Biochemist: A phenylalanine sits just ahead of the Cys-Glu-Pro-Cys motif in our target, a TlpA disulfide reductase family protein from Ideonella. We begin with an 83-residue minibinder.

Target: MAALAAAALTSSARAAIVVGKLMPWGQRTTPALQAKALEDGRAVSLTEFSGQVVLLNFWATFCEPCEREMPALNRLLLKYGAQGLKVVGVNCGEMPQRVREFLDERVIFDGLPLLDRSQAQLKAWGIPALPASVLIDRQGRAQAWHVGELNWDAPEVQQVVKDLLAQR

Starting binder: MKLTKEERIEKIQELAFDIREKNPDKALYIAIFSLEQLLELTEMKSKEEMREYIKKKADGFFSDESIEIIIEVIEELKEKLNQ

In silico complex, binder last:
């Protein structure tokens, strides 16, 4: 019974972090994404994903639960990518070389790594702790989010992703 | 009363949301940490232990000034956890 339906912090219905649920983004506007691709430094915004569902994941190399959930994020991408799911990983504040070494050595991540070196995106998206993930619909509107590690393999979590993908 | 680790993590999450809503600039100082790291920091017995943890964790990521502000925010979290 997750009374976490609103972004309001008055909701005290607790879900364990391991089995936490995606909450509605609510009536807030969707912030702009302004970050640079790790590979080539090109500027990336949400408009380039128009027509696709985006899982926007905020992370850092020293965030152990961020590392722990990446395999499941990659499985989601492999499972739903052909249906229009994009997984976009926003690294928060770190130098490109450190991020590249981490992704080369510690995990398999087939999504799009972006850099938010100034941490402006943490502020703009209202992220209070890592990891955090925001699901963005095909029209570029944020619809659901979670702060903390999430079991992305859980059927109820995957159902949210599937529902967004079924929307035109 | 004795909370489980999961219950303490949930409480940290609620407090982090509260700080973000009431004081977004202050919240940014702790936003780079995981909920587990925030819990660890609130359970440390001294500011020196916190300072050493923060310096080691991110190896130069935070300035000395930022570390002291982070510690002040952690002390605020610690106080609220004990209410």

Structural biologist: That residue is the target's Phe62, in a loop. Every structure and outcome we discuss is computed, and no affinity has been measured.

Biochemist: Would F17Q, in the binder's first helix, disrupt binding?

Structural biologist: No, predicted binding looks undisturbed. Phe17 lies against the target's Met23, Pro128, Trp145 and Val147, while glutamine keeps only Pro128. The ring seems dispensable, but with no gain, the start remains our working design.

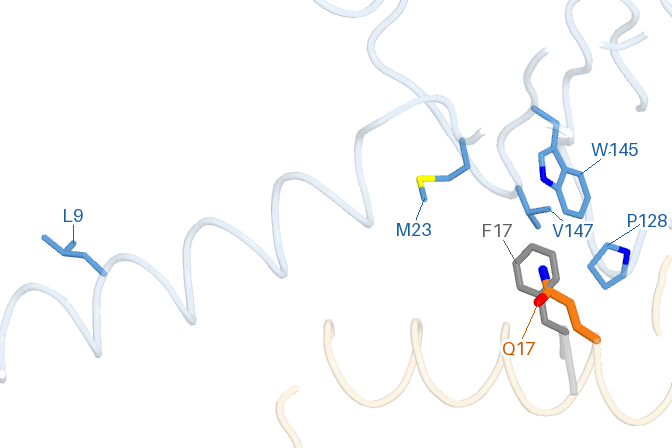
F17Q near the target's Met23, Pro128, Trp145 and Val147, with the old side chain gray, the new one orange and target residues blue. In every panel, a dashed line is a polar contact in that particular model; the discussion ignores those that don't recur across predictions.

Biochemist: Is A31R/I32V beneficial, detrimental or neutral?

Structural biologist: Strongly detrimental in the prediction, with no reliable docking. Ala31, in the second helix, rests on the target's Pro128, and the loop residue Ile32 contacts its Ala60, Phe62, Cys92 and Leu130. Arginine may be too bulky, though either replacement could be responsible.

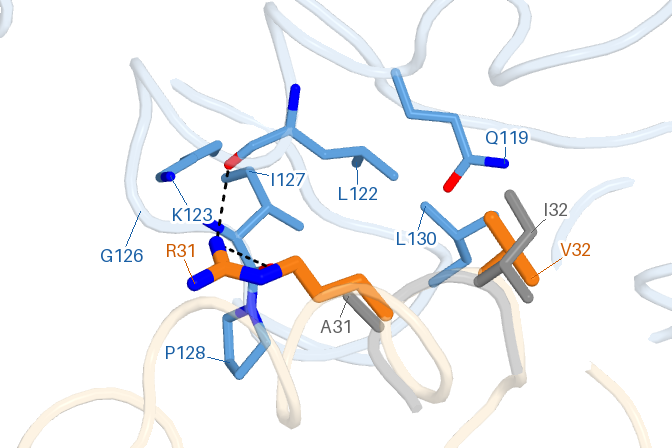
A31R/I32V near the target's Leu122, Pro128 and Leu130.

Biochemist: Does A31E alone make a tighter or a looser binder?

Structural biologist: Much looser, as modelled, and again without a dependable pose. I infer that the spot against the target's Pro128 suits a methyl group and cannot accommodate a longer, charged side chain.

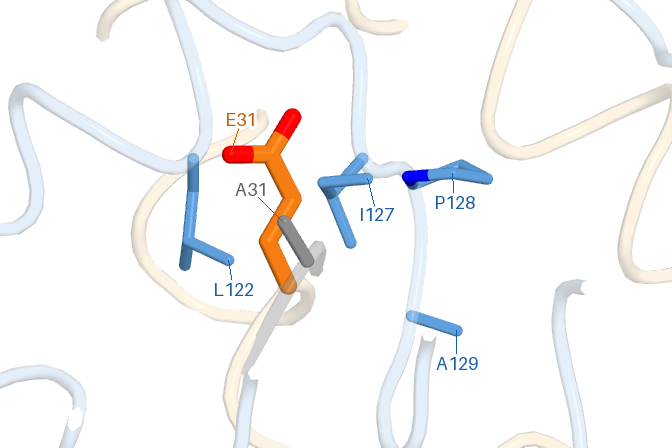
A31E near the target's Leu122, Ile127, Pro128 and Ala129.

Biochemist: Is binding lost with I32P/D59K?

Structural biologist: No, a gain is predicted, and this becomes the working design. Pro32 keeps only the target's Phe62 from isoleucine's contacts. In another loop, Asp59 grazed the target's Arg98, whereas Lys59 makes a backbone hydrogen bond to it. The binder's own Phe62 also meets the target's Phe62. Proline may stiffen its loop, but I cannot divide the credit.

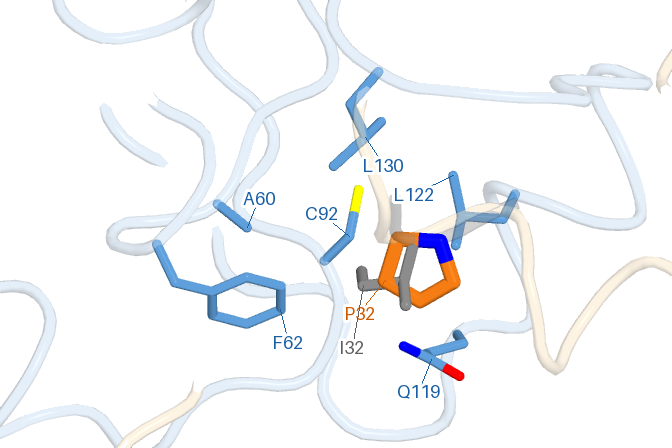
I32P near the target's Ala60, Phe62, Cys92 and Leu130.

Biochemist: Is E10Q an upgrade?

Structural biologist: More of a sidegrade, computationally, so it is not kept. Neither glutamate nor glutamine at this first-helix position holds a steady target contact, so the charge probably matters little.

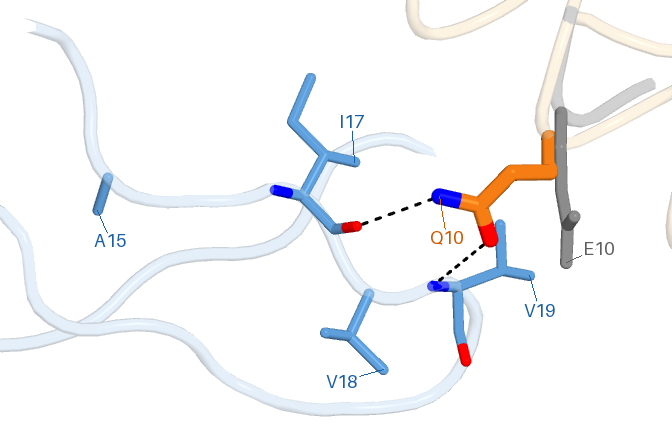
E10Q near the target's Ile17, Val18 and Val19.

Biochemist: Would Q13I/A31Y disrupt binding?

Structural biologist: Yes, severely, according to the prediction, which finds no convincing pose. Gln13 had hydrogen-bonded to the backbone of the target's Val147, something isoleucine's side chain cannot do. Ala31 had a backbone bond to the target's Leu130 besides touching Pro128, and tyrosine could crowd both.

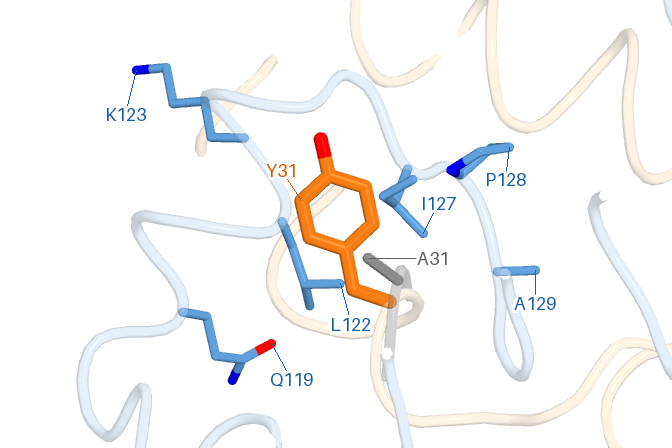
A31Y near the target's Leu122, Ile127 and Pro128.

Biochemist: Which label fits Q13L/P32L/S34I?

Structural biologist: Highly detrimental, as computed, with no trustworthy placement. It removes Gln13's hydrogen-bonding amide, the proline against the target's Phe62, and the small serine against its Pro65. Larger hydrophobic groups may not fit this loop, but no replacement is isolated.

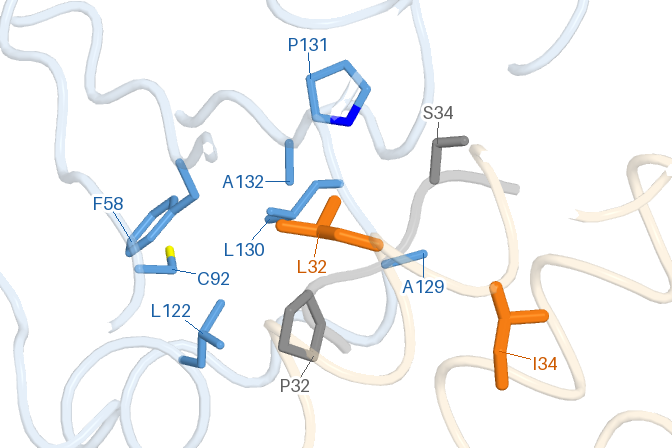
P32L/S34I laid onto the earlier design's pose, near the target's Cys92, Leu122, Leu130 and Pro131.

Biochemist: Is E10D/I30V/Q37N tighter or looser than the working design?

Structural biologist: Far looser, by prediction. Asp10 only brushes the target's Lys21, and residue 30 skims Pro128 either way. The clearest loss is in the third helix, where Gln37 hydrogen-bonded to the backbone of the target's Phe62. Asparagine, one carbon shorter, hardly reaches it, which may explain the drop.

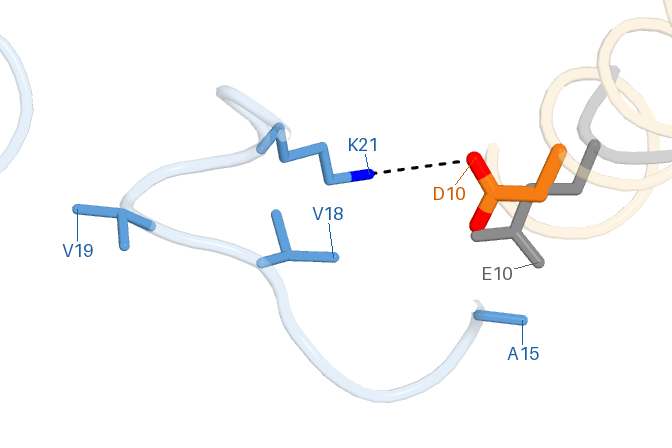
E10D near the target's Val18, Val19 and Lys21.

Biochemist: Is binding lost with R20V?

Structural biologist: No, it is predicted to improve, and Val20 joins the working design. Arginine in this first-helix position touched the target's Gly126; valine covers both Gly126 and Pro128. The binder's Glu10 and Pro24 pick up the target's Val19 and Lys123 respectively, although Gln13 loses its bond to Val147. A compact nonpolar group seems to suit this glycine and proline surface.

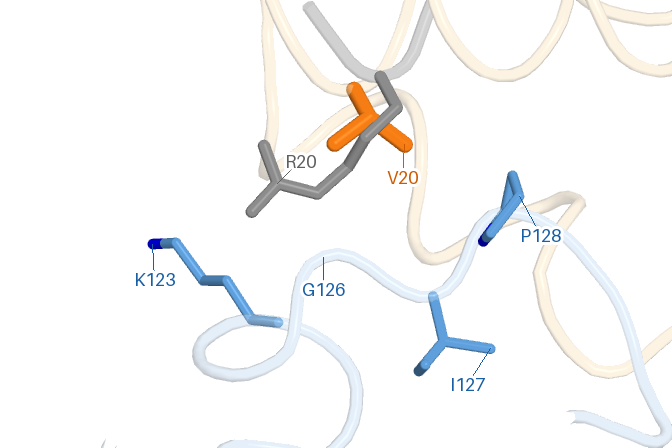
R20V near the target's Gly126, Ile127 and Pro128.

Biochemist: Is F33W an upgrade?

Structural biologist: No, a large predicted downgrade. The loop keeps its backbone bond to the target's Leu130, and tryptophan even adds contact with the target's Phe62. However, Val20 leaves Gly126, and the binder's Leu28 slides from Leu122 and Lys123 to Gln119. The bigger ring may unsettle how the binder sits.

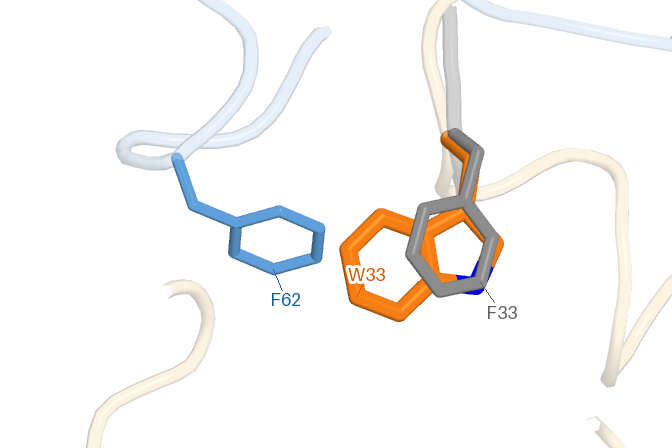
F33W beside the target's Phe62.

Biochemist: Would F17M/K57M/G60Q disrupt binding?

Structural biologist: No, modelled binding stays about level, and the working design stands. Met17 keeps the target's Pro128 and Trp145, exchanging Arg14 and Ile17 for Met23 and Val147. In the fourth helix, Met57 trades lysine's salt bridge with Glu64 for packing on the target's Phe62. Residue 60 has no steady contact either way. Leu28 slides as it did with Trp33, so that shift alone need not be costly.

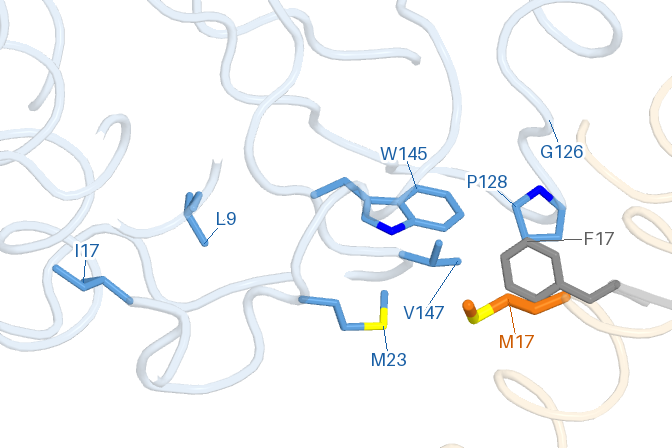
F17M near the target's Met23, Pro128, Trp145 and Val147.

Biochemist: Beneficial, detrimental or neutral for A31I/S34Y?

Structural biologist: Very detrimental in the model, which cannot place the binder with confidence. Ala31 now nestles against the target's Leu122 and Pro128, and Ser34 against Pro65. Both gain bulk, plausibly pushing the intervening backbone away from Leu130.

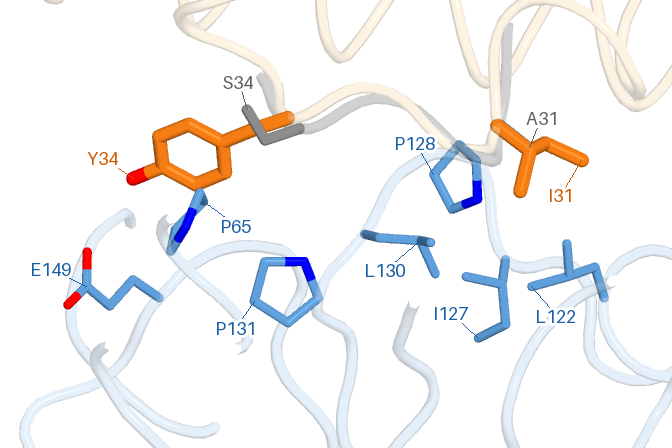
A31I/S34Y near the target's Pro65, Leu122, Pro128 and Leu130.

Biochemist: Tighter or looser with A16S/L28N/A31V?

Structural biologist: Predicted to be much looser, without a credible pose. Ala16 was only at the fringe of the target's Pro128, but Leu28 lay on its Leu122 and Lys123. Polar asparagine is probably a poor substitute there, and position 31 grows too, so the cause is ambiguous.

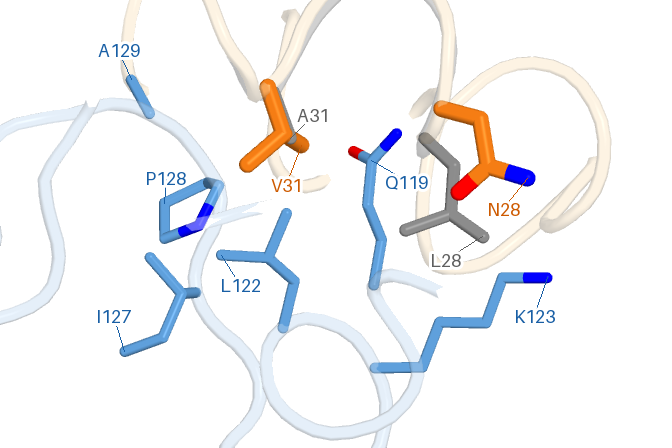
A31V and L28N near the target's Leu122, Lys123 and Pro128.

Biochemist: Is binding lost with Q13S/A31V/P32L?

Structural biologist: Yes, computed binding declines sharply. Ser13 keeps glutamine's contact with the target's Ile17. Val31 adds Ile127 and Ala129, and Leu32 swaps Leu122 for Leu130. Yet Gln37 and Lys59 lose their hydrogen bonds to the target's Phe62 and Arg98. Extra bulk at the center may pry those outer contacts loose.

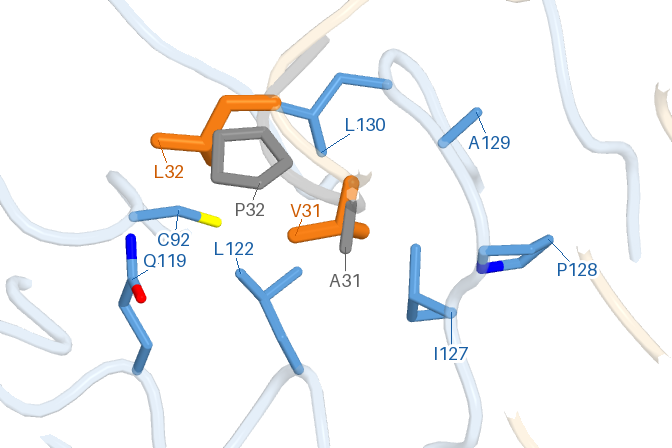
A31V/P32L near the target's Leu122, Ile127, Pro128 and Leu130.

Biochemist: Is E14K/K59L an upgrade?

Structural biologist: No, the prediction is a steep downgrade. Residue 14 has no lasting target contact with either charge. Leu59 scarcely touches the target's Arg98, the backbone bonds from binder residues 58 and 59 disappear, and the two Phe62 residues separate. Leucine may reshape this loop, though the charge reversal could contribute.

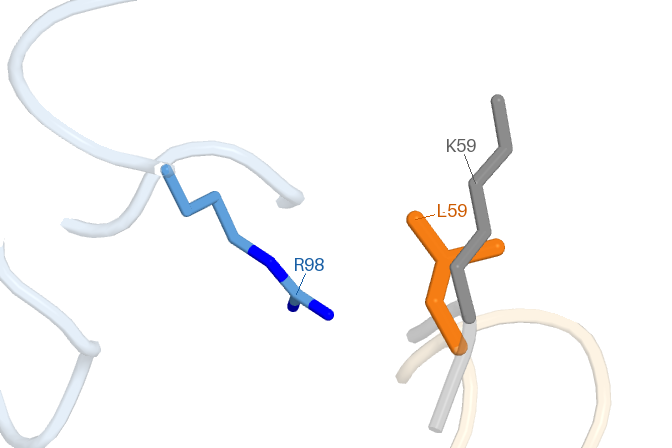
K59L beside the target's Arg98.

Biochemist: Would F33N/F61V disrupt binding?

Structural biologist: Yes, heavy disruption is expected. Asn33 retains the backbone bond to the target's Leu130. Phe61 spanned the target's Phe62, Gly93 and Glu94, while valine gives up the last two and touches Arg98, to which Ala58 loses its bond. Either missing ring could matter, with Phe33 perhaps supporting the binder's own fold.

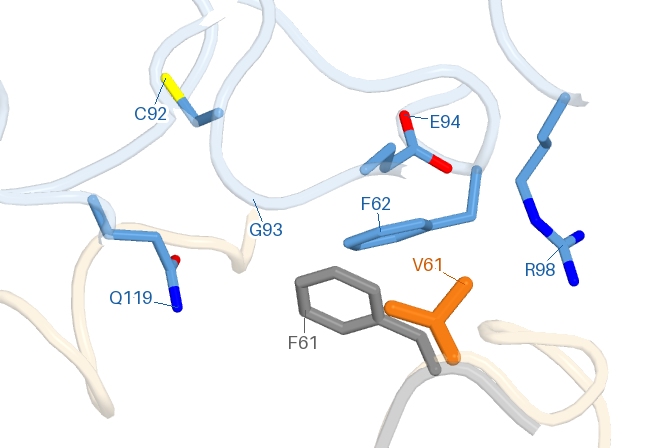
F61V near the target's Phe62, Gly93, Glu94 and Arg98.

Biochemist: How would you label E10Q/F17Q/K59N?

Structural biologist: Beneficial, as predicted, and all three enter the working design. Gln10 lets go of the target's Val19, Gln17 merely skirts Pro128 and Trp145 where phenylalanine packed, and Asn59 preserves the backbone bond to Arg98. The contacts do not explain the gain. E10Q and F17Q were each neutral earlier, which hints at Asn59, but in different backgrounds.

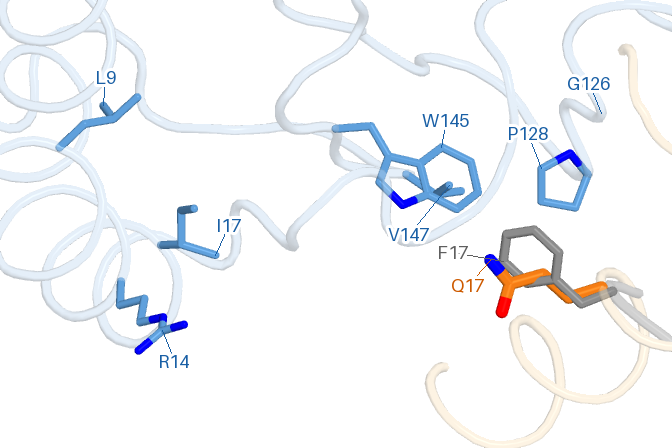
F17Q near the target's Arg14, Ile17, Pro128 and Trp145.

Biochemist: Is D25Y/F33I/K57E tighter or looser?

Structural biologist: Far looser in the prediction, with no well-defined pose. Asp25 and Lys57 formed salt bridges with the target's Lys123 and Glu64. Both pairings are removed, and Glu57 would face a like charge. Branched isoleucine might also distort the backbone that bonds to Leu130.

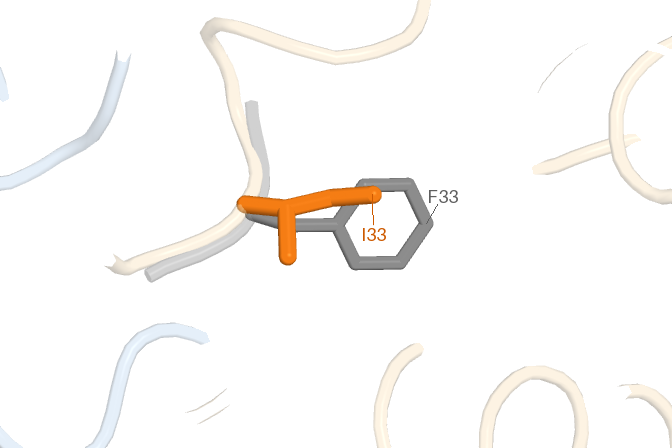
F33I, with no target residue close enough to be drawn.

Biochemist: Which design comes out best overall?

Structural biologist: The one carrying E10Q/F17Q/R20V/I32P/D59N. It is predicted to bind far better than the start, with a confidently modelled interface.

Final binder: MKLTKEERIQKIQELAQDIVEKNPDKALYIAPFSLEQLLELTEMKSKEEMREYIKKKANGFFSDESIEIIIEVIEELKEKLNQ

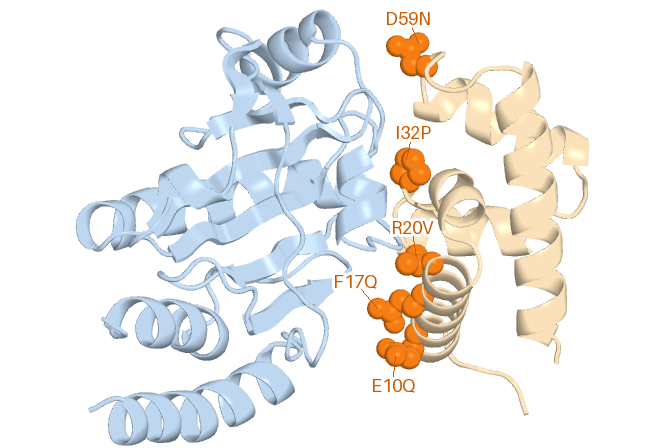
The final complex, with the target pale blue, the binder pale orange and side chains that differ from the start as orange spheres.

Biochemist: So what does this target want from a binder?

Structural biologist: The predictions favor a close backbone fit, with binder residues 31 and 33 hydrogen-bonded to the target's Leu130. That stretch does best with alanine at 31, proline at 32, phenylalanine at 33 and a small serine at 34. Nearby, compact Val20 covers the target's Gly126 and Pro128, and hydrophobic Leu28 lies on its Leu122 and Lys123.

Around the target's Phe62, they favor aromatic rings at binder positions 61 and 62, and a glutamine at 37 long enough to reach the backbone. Asparagine or lysine at 59 preserves the backbone bond to the target's Arg98. Asp25 and Lys57 supply complementary charges, though the latter can give way to methionine in one combination. Positions 10 and 17 are tolerant.

Above all, the predictions argue against enlarging Ala31. They also disfavor replacing Phe33, adding bulk at 34, shortening Gln37 and placing leucine at 32 or 59, although most of that evidence comes from combined replacements.